The target is the MPN domain-containing protein of Sorangium cellulosum.

Target sequence: MRRRGRAPAEGLPSARVARTLGPRLASLVHEELWIAALDAHGRVRETRLLARGSDDALYVGRSTVLRRALDMAAHSFVLAHNHPSGDPTPTREDEAMTLELRHVGSELQVPLTAHVIVTPSGRYAAVHE

Starting nanobody, numbered sequentially along the chain like the target: QVQLQESGGGLVQAGGSLRLSCAASGITISENILAWYRQTPGKQRERIAIIIEDGLTAYVDSVKGRFTISRDDAKNTMYLQMNSLIPEDTAVYYCNLSKYRGGKATKFWGRGTQVTVSS

Folding the sequences together gives this model.
């Protein structure tokens, strides 16, 4: 039982991060990938840009993501990016990255708890949540 | 054919140190995830340390601060330095390599090496 009565963060991690990063991501005309570090209560503590899309595609290796999560002292983390096309459907690459990072992040004790895709309308989808 | 071969196990006094090696053949360790597991009779195999391709590591609490996992990609070999050994560290130690493709892992295992810590 909590001593101070502090409630845990409410809602899914994807929804909390969509609220924080959604306005920025929805306004972009190119893709960006962001990381959100969560604290032990599930609150978004910090967000940072990981990558911007280009003709070379938006790809970030798993070690780059996990090193950033550790550098931010994250208890857990969420990834967020946008689809300027308006289609929130995860690509095959989005799905593979999410599954891999879930497994490896858990093994490194810094778990990925959600991966969010935001569209210009402000709608979002969670990859494998 | 992929093979992982552990070496460096043996009998050691409590408080002592050992260094385990895992040499890989038929697969390169660079770009792959490596781990050490250990198993005592009647219990499930436990992952105690992990290292990924760029050198990030994690440990279970029971070995943190005493054990160090490392890799030498040029020699295609992984190591476990074990210091301040206690009798509870007695186990068969296994090296593991996990190769990820499309979000799924293929795991390769060594045959194991016995570590016995006497009181």

All structures and binding effects described here come from a model, and none has been measured in an experiment.

## Trial 1: position 102

Serine in place of Gly102, in the binder's CDR3 loop, is predicted to destabilize the complex severely. The glycine only grazes the target's Ala96, yet with serine the model finds no reliable binding arrangement. So faint a contact does not explain the loss. Glycine allows backbone angles that other residues resist, and the loop may depend on that freedom.

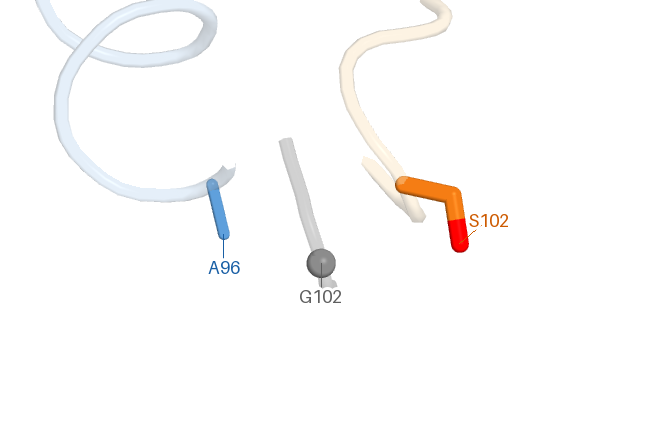
Serine in place of Gly102 near the target's Ala96, with the old side chain gray, the new one orange and target residues blue. Dashes in these pictures mark polar contacts in a single prediction; a bond that most other predictions lack is treated as absent in the text.

## Trial 2: positions 33 and 56

With valine in place of Ile33 in CDR1 and phenylalanine in place of Leu56 in CDR2, the binder is predicted to bind far worse. Ile33 rests against the target's Arg62 and Val104, while Leu56 lies on a helical patch formed by the target's Leu66, Arg67 and Leu70. The variant has no dependable placement. A rigid ring may fit that patch poorly, but this trial alone cannot separate the swaps.

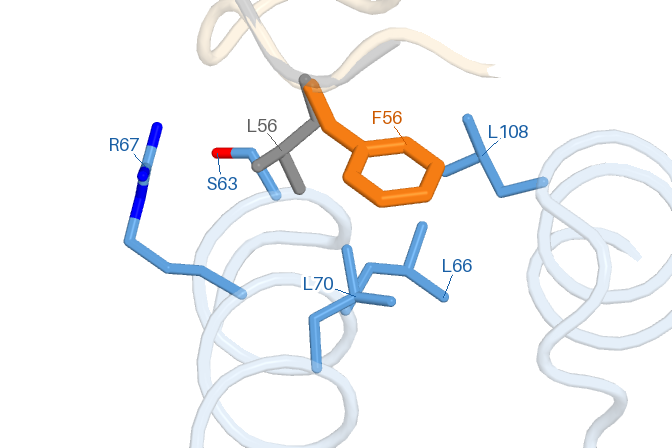
Phenylalanine in place of Leu56, overlaid on the earlier pose, with the target's Ser63, Leu66, Arg67, Leu70 and Leu108.

## Trial 3: position 33

Valine in place of Ile33, on its own, outperforms the starting design in silico. One carbon shorter, it only brushes the target's Arg62 and Val104. Elsewhere, the binder's Leu56 gains contact with the target's Leu108, and its framework Arg47 loses a hydrogen bond to the backbone of the target's Glu107. The smaller side chain may let CDR2 settle more comfortably against the helices.

Val33 is carried forward in the best design so far. The result also points to phenylalanine as the damaging swap in trial 2.

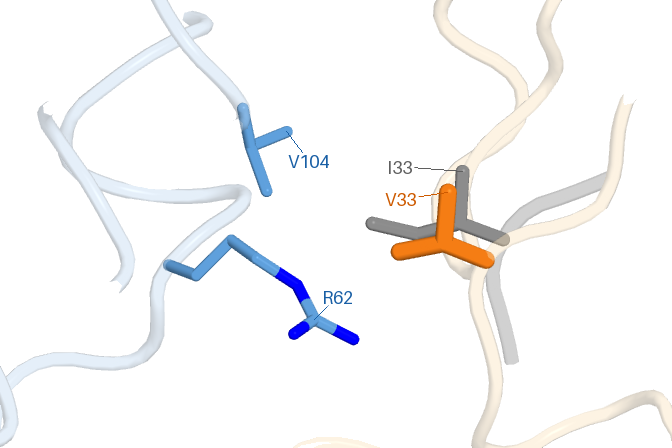
Valine in place of Ile33, beside the target's Arg62 and Val104.

## Trial 4: positions 33 and 56

Isoleucine in place of Val33, together with serine in place of Leu56, is predicted to diminish binding sharply. No convincing complex emerges. Since the starting design docks with Ile33, serine is the likely cause. Leu56 covers the target's Leu66, Arg67, Leu70 and Leu108, and a small hydroxyl-bearing side chain would leave much of this largely nonpolar surface exposed.

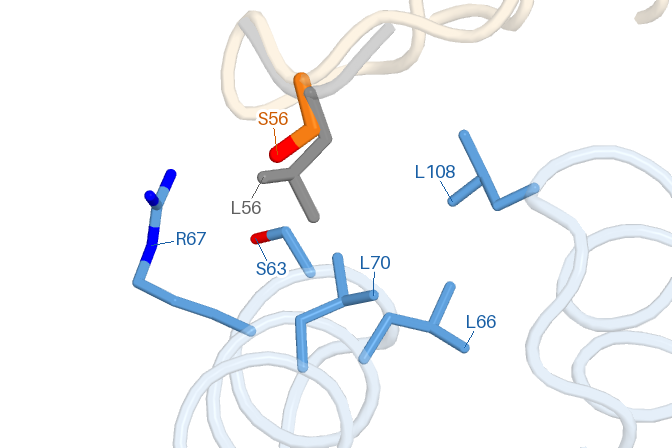
Serine in place of Leu56, superimposed on the earlier pose, with the target's Ser63, Leu66, Arg67, Leu70 and Leu108.

## Trial 5: positions 33 and 56

The binder underperforms badly in silico with glutamate in place of Val33 and tyrosine in place of Leu56. Valine's light contacts and leucine's broad ones give way to an uncertain placement. Glutamate might pair with the target's Arg62, but it would also put a charge beside the target's nonpolar Val104. Tyrosine brings another aromatic ring to the leucine patch. Either could be responsible.

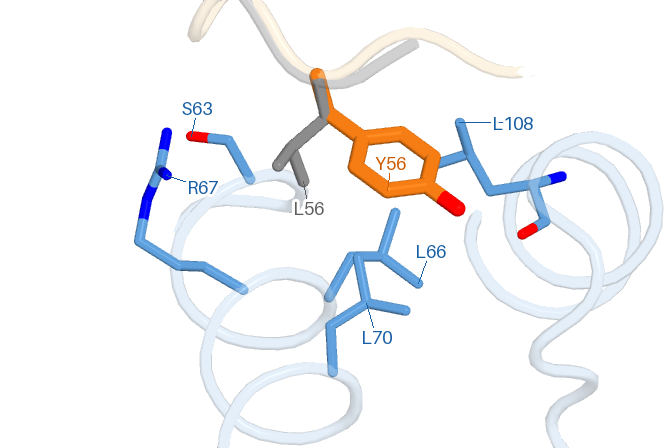
Tyrosine in place of Leu56, laid onto the earlier pose, with the target's Ser63, Leu66, Arg67, Leu70 and Leu108.

## Trial 6: position 54

Phenylalanine in place of Asp54, in CDR2, is predicted to bind worse than the best design so far. Aspartate sits against the target's Ser63 and forms both a salt bridge and a backbone hydrogen bond with the target's Arg67. Phenylalanine keeps only the backbone bond.

The binder's Glu53 shifts its salt bridge from the target's Arg62 to Arg67 and gains a hydrogen bond to Ser63. The binder's Ile52 trades the target's Ser63 for Val104, and its Leu56 loses the target's Leu70. One acid apparently cannot do the work of two against this pair of arginines.

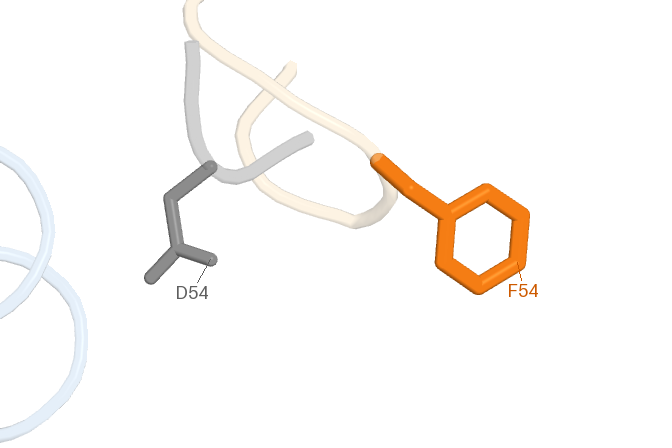
Phenylalanine in place of Asp54, with the old binder laid onto the new pose and no target residue near enough to be drawn.

## Trial 7: positions 59 and 102

Glycine in place of Tyr59, in CDR2, and methionine in place of Gly102 are together predicted to destabilize the complex greatly. Tyr59 makes a backbone hydrogen bond with the target's Gln109, whereas glycine holds no lasting contact. Methionine reaches toward the target's Arg92, Ala96 and Glu100 but only skims them. The binder's Arg47 regains its hydrogen bond to the target's Glu107, while Leu56 loses the target's Leu108.

Either swap may carry the cost. Methionine is accommodated in a docked complex, so simple crowding is unlikely to explain the serine result in trial 1.

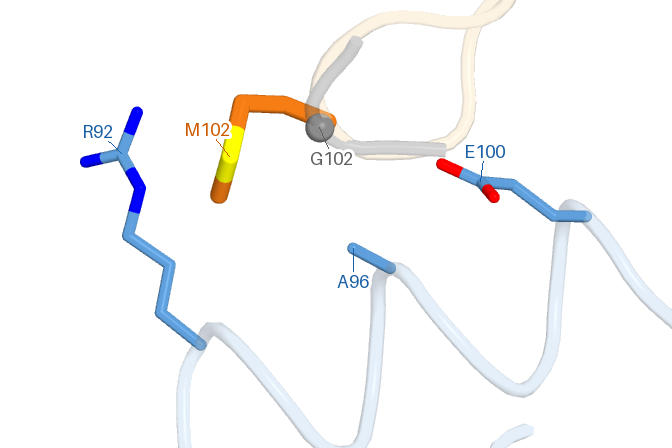
Methionine in place of Gly102, with the target's Arg92, Ala96 and Glu100.

## Trial 8: positions 56 and 59

A steep drop in binding is predicted for serine in place of Leu56 combined with serine in place of Tyr59. The model cannot place this variant with any certainty. The swaps remove both the residue covering the target's leucine patch and the tyrosine whose backbone bonds to the target's Gln109. Ser56 also accompanies the collapse in trial 4, so it may be sufficient here.

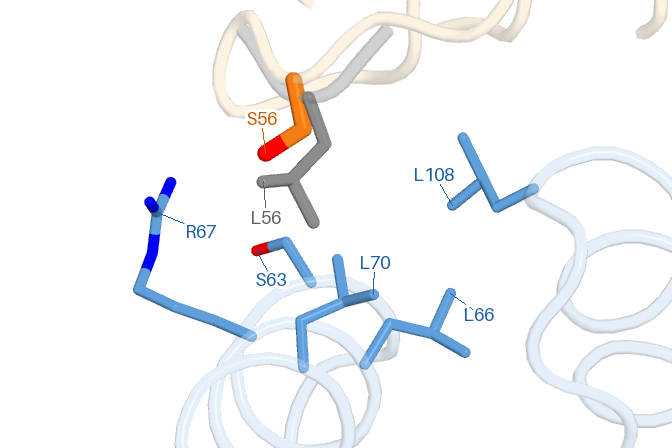
Serine in place of Leu56, set on the earlier pose, with the target's Ser63, Leu66, Arg67, Leu70 and Leu108.

## Trial 9: positions 33 and 53

With methionine in place of Val33 and threonine in place of Glu53, the binder is predicted to bind much worse. Glu53, in CDR2, lies against the target's Arg62 and Ser63 and forms a salt bridge with that arginine. Threonine is shorter and uncharged, while methionine adds length where trimming helps in trial 3. No settled arrangement is found, and the two effects cannot be told apart.

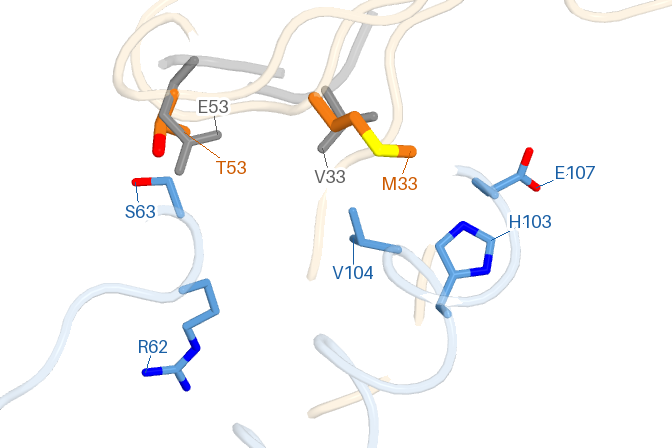
Methionine in place of Val33 and threonine in place of Glu53, with the target's Arg62, Ser63, His103, Val104 and Glu107.

## Trial 10: position 53

Arginine in place of Glu53 is predicted to diminish binding drastically. The docking becomes unreliable, and here a single swap is responsible. A positive side chain replaces the acidic partner of the target's Arg62, probably turning attraction into repulsion. The need for an acid would also fit the threonine result in trial 9.

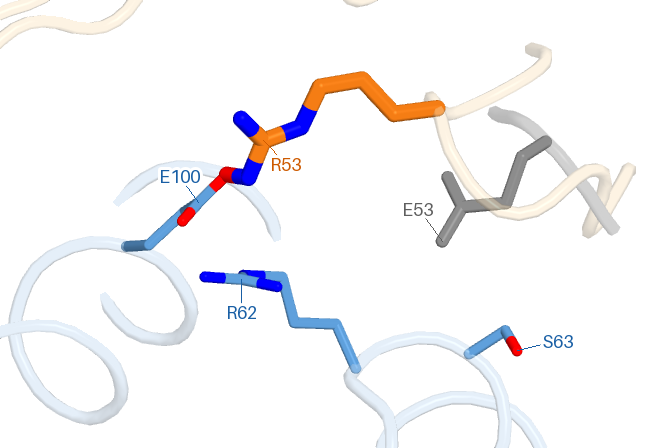
Arginine in place of Glu53, with the target's Arg62, Ser63 and Glu100.

## Trial 11: positions 52 and 100

A variant with tryptophan in place of Ile52 and aspartate in place of Tyr100 underperforms by a wide margin in silico. Ile52, in CDR2, fits against the target's Ser63 and Leu108. Tyr100, in CDR3, spreads over the target's Glu100, His103 and Val104. Tryptophan may be too bulky for the first site, and aspartate offers the second little nonpolar surface and a charge like that of Glu100. With no trustworthy complex to inspect, both explanations remain open.

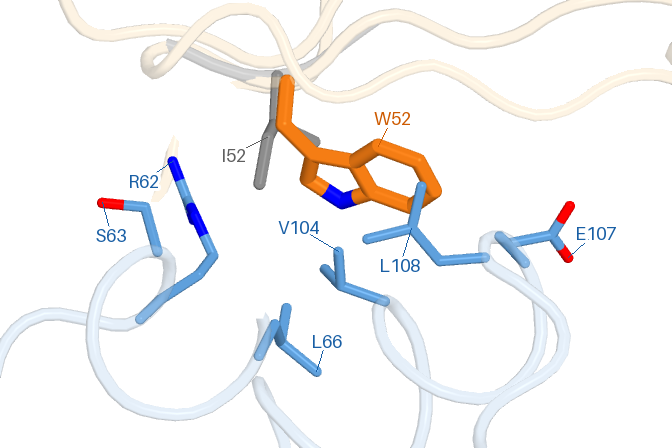
Tryptophan in place of Ile52, overlaid on the earlier pose, with the target's Arg62, Ser63, Leu66, Val104, Glu107 and Leu108.

## Trial 12: positions 50 and 102

Histidine in place of Ile50, in CDR2, plus phenylalanine in place of Gly102 is predicted to destabilize the complex heavily. Ile50 leans on the target's Glu107, and Gly102 lies just within reach of the target's Ala96. The variant yields no clear binding mode. Histidine changes both shape and polarity at a packed position, although the loss of glycine could suffice, as it does in trial 1.

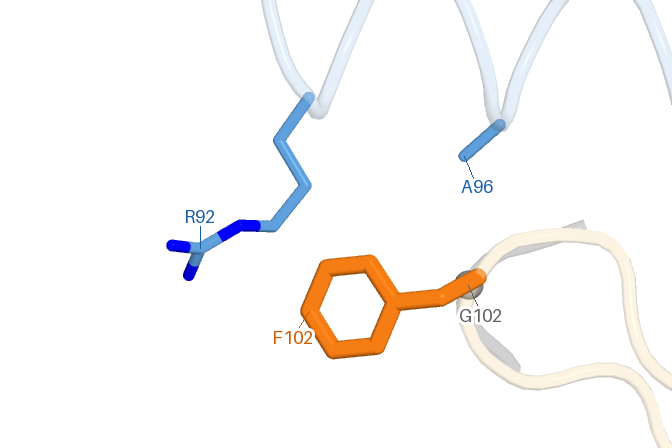
Phenylalanine in place of Gly102, superimposed on the earlier pose, with the target's Arg92 and Ala96.

## Trial 13: positions 31 and 56

Glutamine in place of Glu31, in CDR1, and isoleucine in place of Leu56 are together predicted to boost binding. Where Glu31 has only a glancing contact with the target's Arg62, Gln31 makes a backbone hydrogen bond. Glutamate makes such a bond in the starting design, so it does not require the amide side chain.

Ile56 keeps the target's Arg67 and Leu108, gives up Leu66 and Leu70, and adds Ser63, while the binder's Ile52 loses contact with Leu108. Isoleucine preserves leucine's size and nonpolar character but branches nearer the backbone, which may suit this surface. Neither swap is tested alone, so the gain belongs to the pair. Both join Val33 in the best design so far.

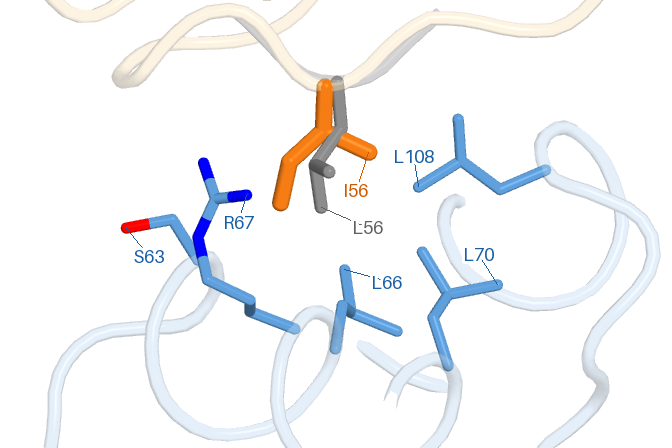
Isoleucine in place of Leu56, with the target's Ser63, Leu66, Arg67, Leu70 and Leu108.

## Trial 14: positions 54 and 103

Given glutamate in place of Asp54 and asparagine in place of Gly103, the binder is predicted to bind far worse. In the best design so far, Asp54 nestles against the target's Ser63, hydrogen-bonds to it and keeps its backbone bond with the target's Arg67. Gly103, in CDR3, lightly touches the target's Ala96, Leu99 and Glu100. The variant finds no secure position. Glutamate's extra carbon may misplace the acid, or asparagine may disturb the loop.

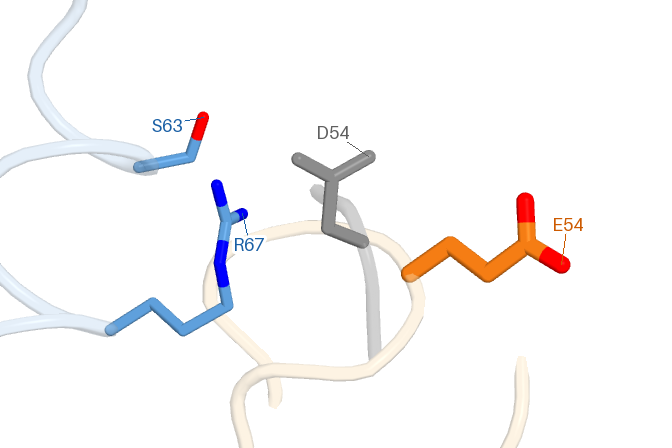
Glutamate in place of Asp54, with the target's Ser63 and Arg67.

## Trial 15: positions 56 and 59

Valine in place of Ile56, paired with asparagine in place of Tyr59, underperforms in silico. Valine retains the target's Arg67 but no longer reaches Ser63 or Leu108. Asparagine stays marginally in touch with the target's Gln109, without the backbone hydrogen bond. The binder's Arg47 gains a hydrogen bond to the backbone of the target's Glu107, and the binder's Lys107 forms a salt bridge with that glutamate. These polar additions apparently do not repay the losses in CDR2.

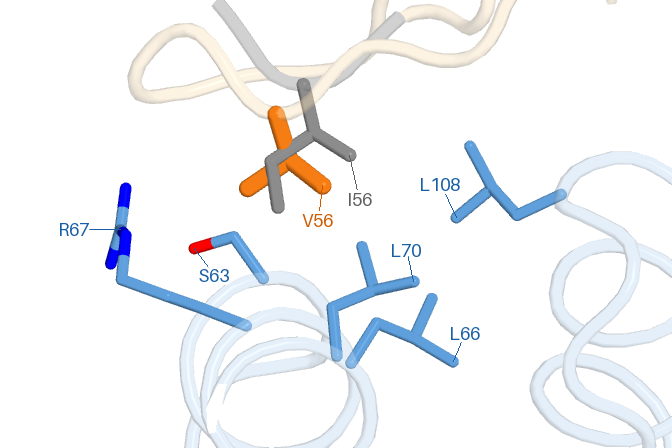
Valine in place of Ile56, with the target's Ser63, Leu66, Arg67, Leu70 and Leu108.

## Trial 16: positions 59 and 100

Isoleucine in place of both Tyr59 and Tyr100 is predicted to diminish binding. Ile59 loses the bond to the target's Gln109. Ile100 still covers the target's Glu100, His103 and Val104, and adds a backbone hydrogen bond to the target's Arg62. The binder's Arg47 and Gly102 gain hydrogen bonds to the backbone of the target's Glu107 and Glu100, respectively, and its Ile52 meets the target's Val104.

More contacts thus need not mean better predicted binding. Tyr59 may hold its backbone in position for Gln109, since glycine, asparagine and isoleucine all lose that bond, though each comes with a second swap.

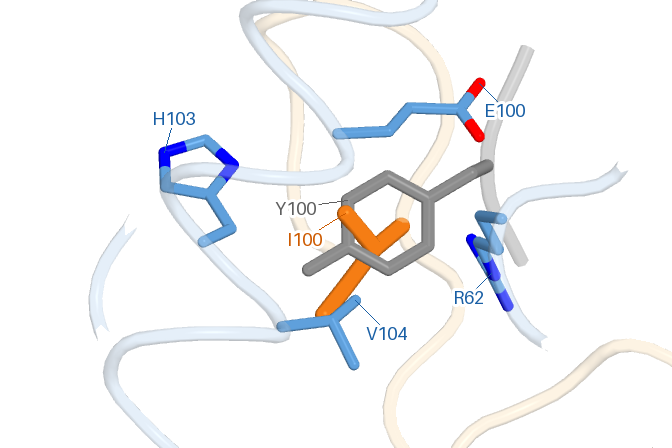
Isoleucine in place of Tyr100, with the target's Arg62, Glu100, His103 and Val104.

## Trial 17: positions 32 and 33

Proline in place of Asn32 and threonine in place of Val33, both in CDR1, are predicted to destabilize the complex substantially. Proline, like asparagine, scarcely meets the target's Arg62. Threonine hydrogen-bonds to that arginine, replacing valine's faint contacts with the target's Arg62, Val104 and Glu107. These contacts do not account for so large a loss. Proline may strain the loop, or threonine's hydroxyl may be costly to bury.

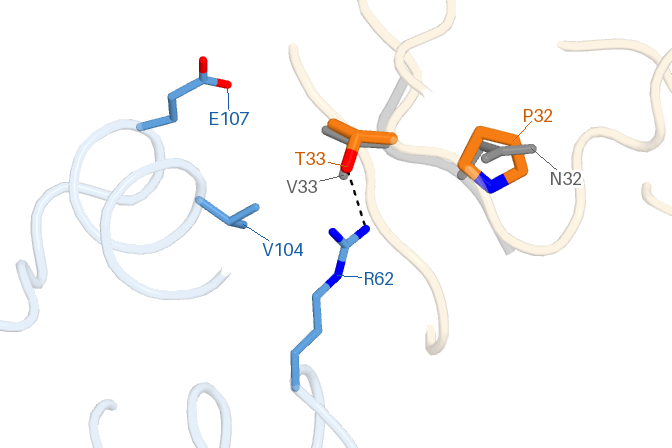
Proline in place of Asn32 and threonine in place of Val33, with the target's Arg62, Val104 and Glu107.

## The resulting design

The best design overall comes from trial 13 and carries Gln31, Val33 and Ile56. It is predicted to bind far better than the starting nanobody, with a confidently modelled interface.

Its sequence is: QVQLQESGGGLVQAGGSLRLSCAASGITISQNVLAWYRQTPGKQRERIAIIIEDGITAYVDSVKGRFTISRDDAKNTMYLQMNSLIPEDTAVYYCNLSKYRGGKATKFWGRGTQVTVSS

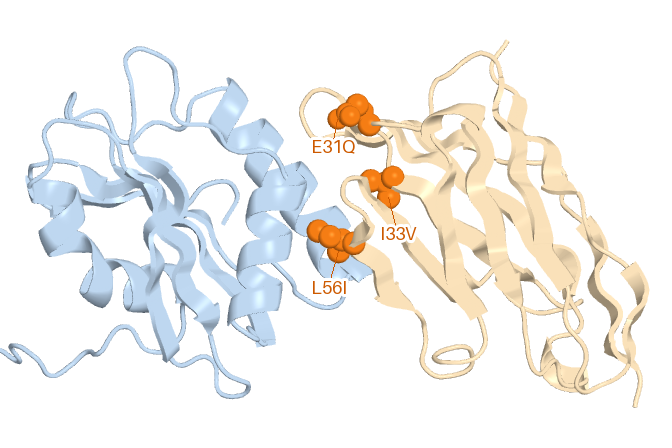
The whole final complex, with the target pale blue, the binder pale orange and the side chains that differ from the start as orange spheres.

## What this target wants

The predictions favor a binder whose CDR2 carries most of the interface, mixing acids with medium-sized aliphatic side chains. The binder's Glu53 pairs with the target's Arg62, and its Asp54 bonds to the target's Ser63 and Arg67. Position 56 does best with isoleucine or leucine against the target's Arg67 and Leu108, while variants with serine, valine or an aromatic ring there fare worse. The binder's Ile50, Ile52 and Ala58 add packing on the target's Glu107, Ser63 and Leu108, respectively.

Around this core, the favored binder keeps Arg47 for a salt bridge to the target's Glu107, Tyr59 for the backbone bond to the target's Gln109, and Tyr100 over the target's Glu100, His103 and Val104. In CDR1, it has a small nonpolar valine at position 33 and a backbone bond from Gln31 to the target's Arg62.

The clearest things to avoid, from single swaps, are a positive charge at binder position 53, an aromatic ring instead of Asp54, and serine instead of Gly102. Paired swaps also counsel against bulk at position 52, an acid at 100, proline at 32 and the loss of Gly103, though their individual costs are unresolved. The predicted gains come from conservative changes that leave the CDR2 acids and CDR3 glycines intact.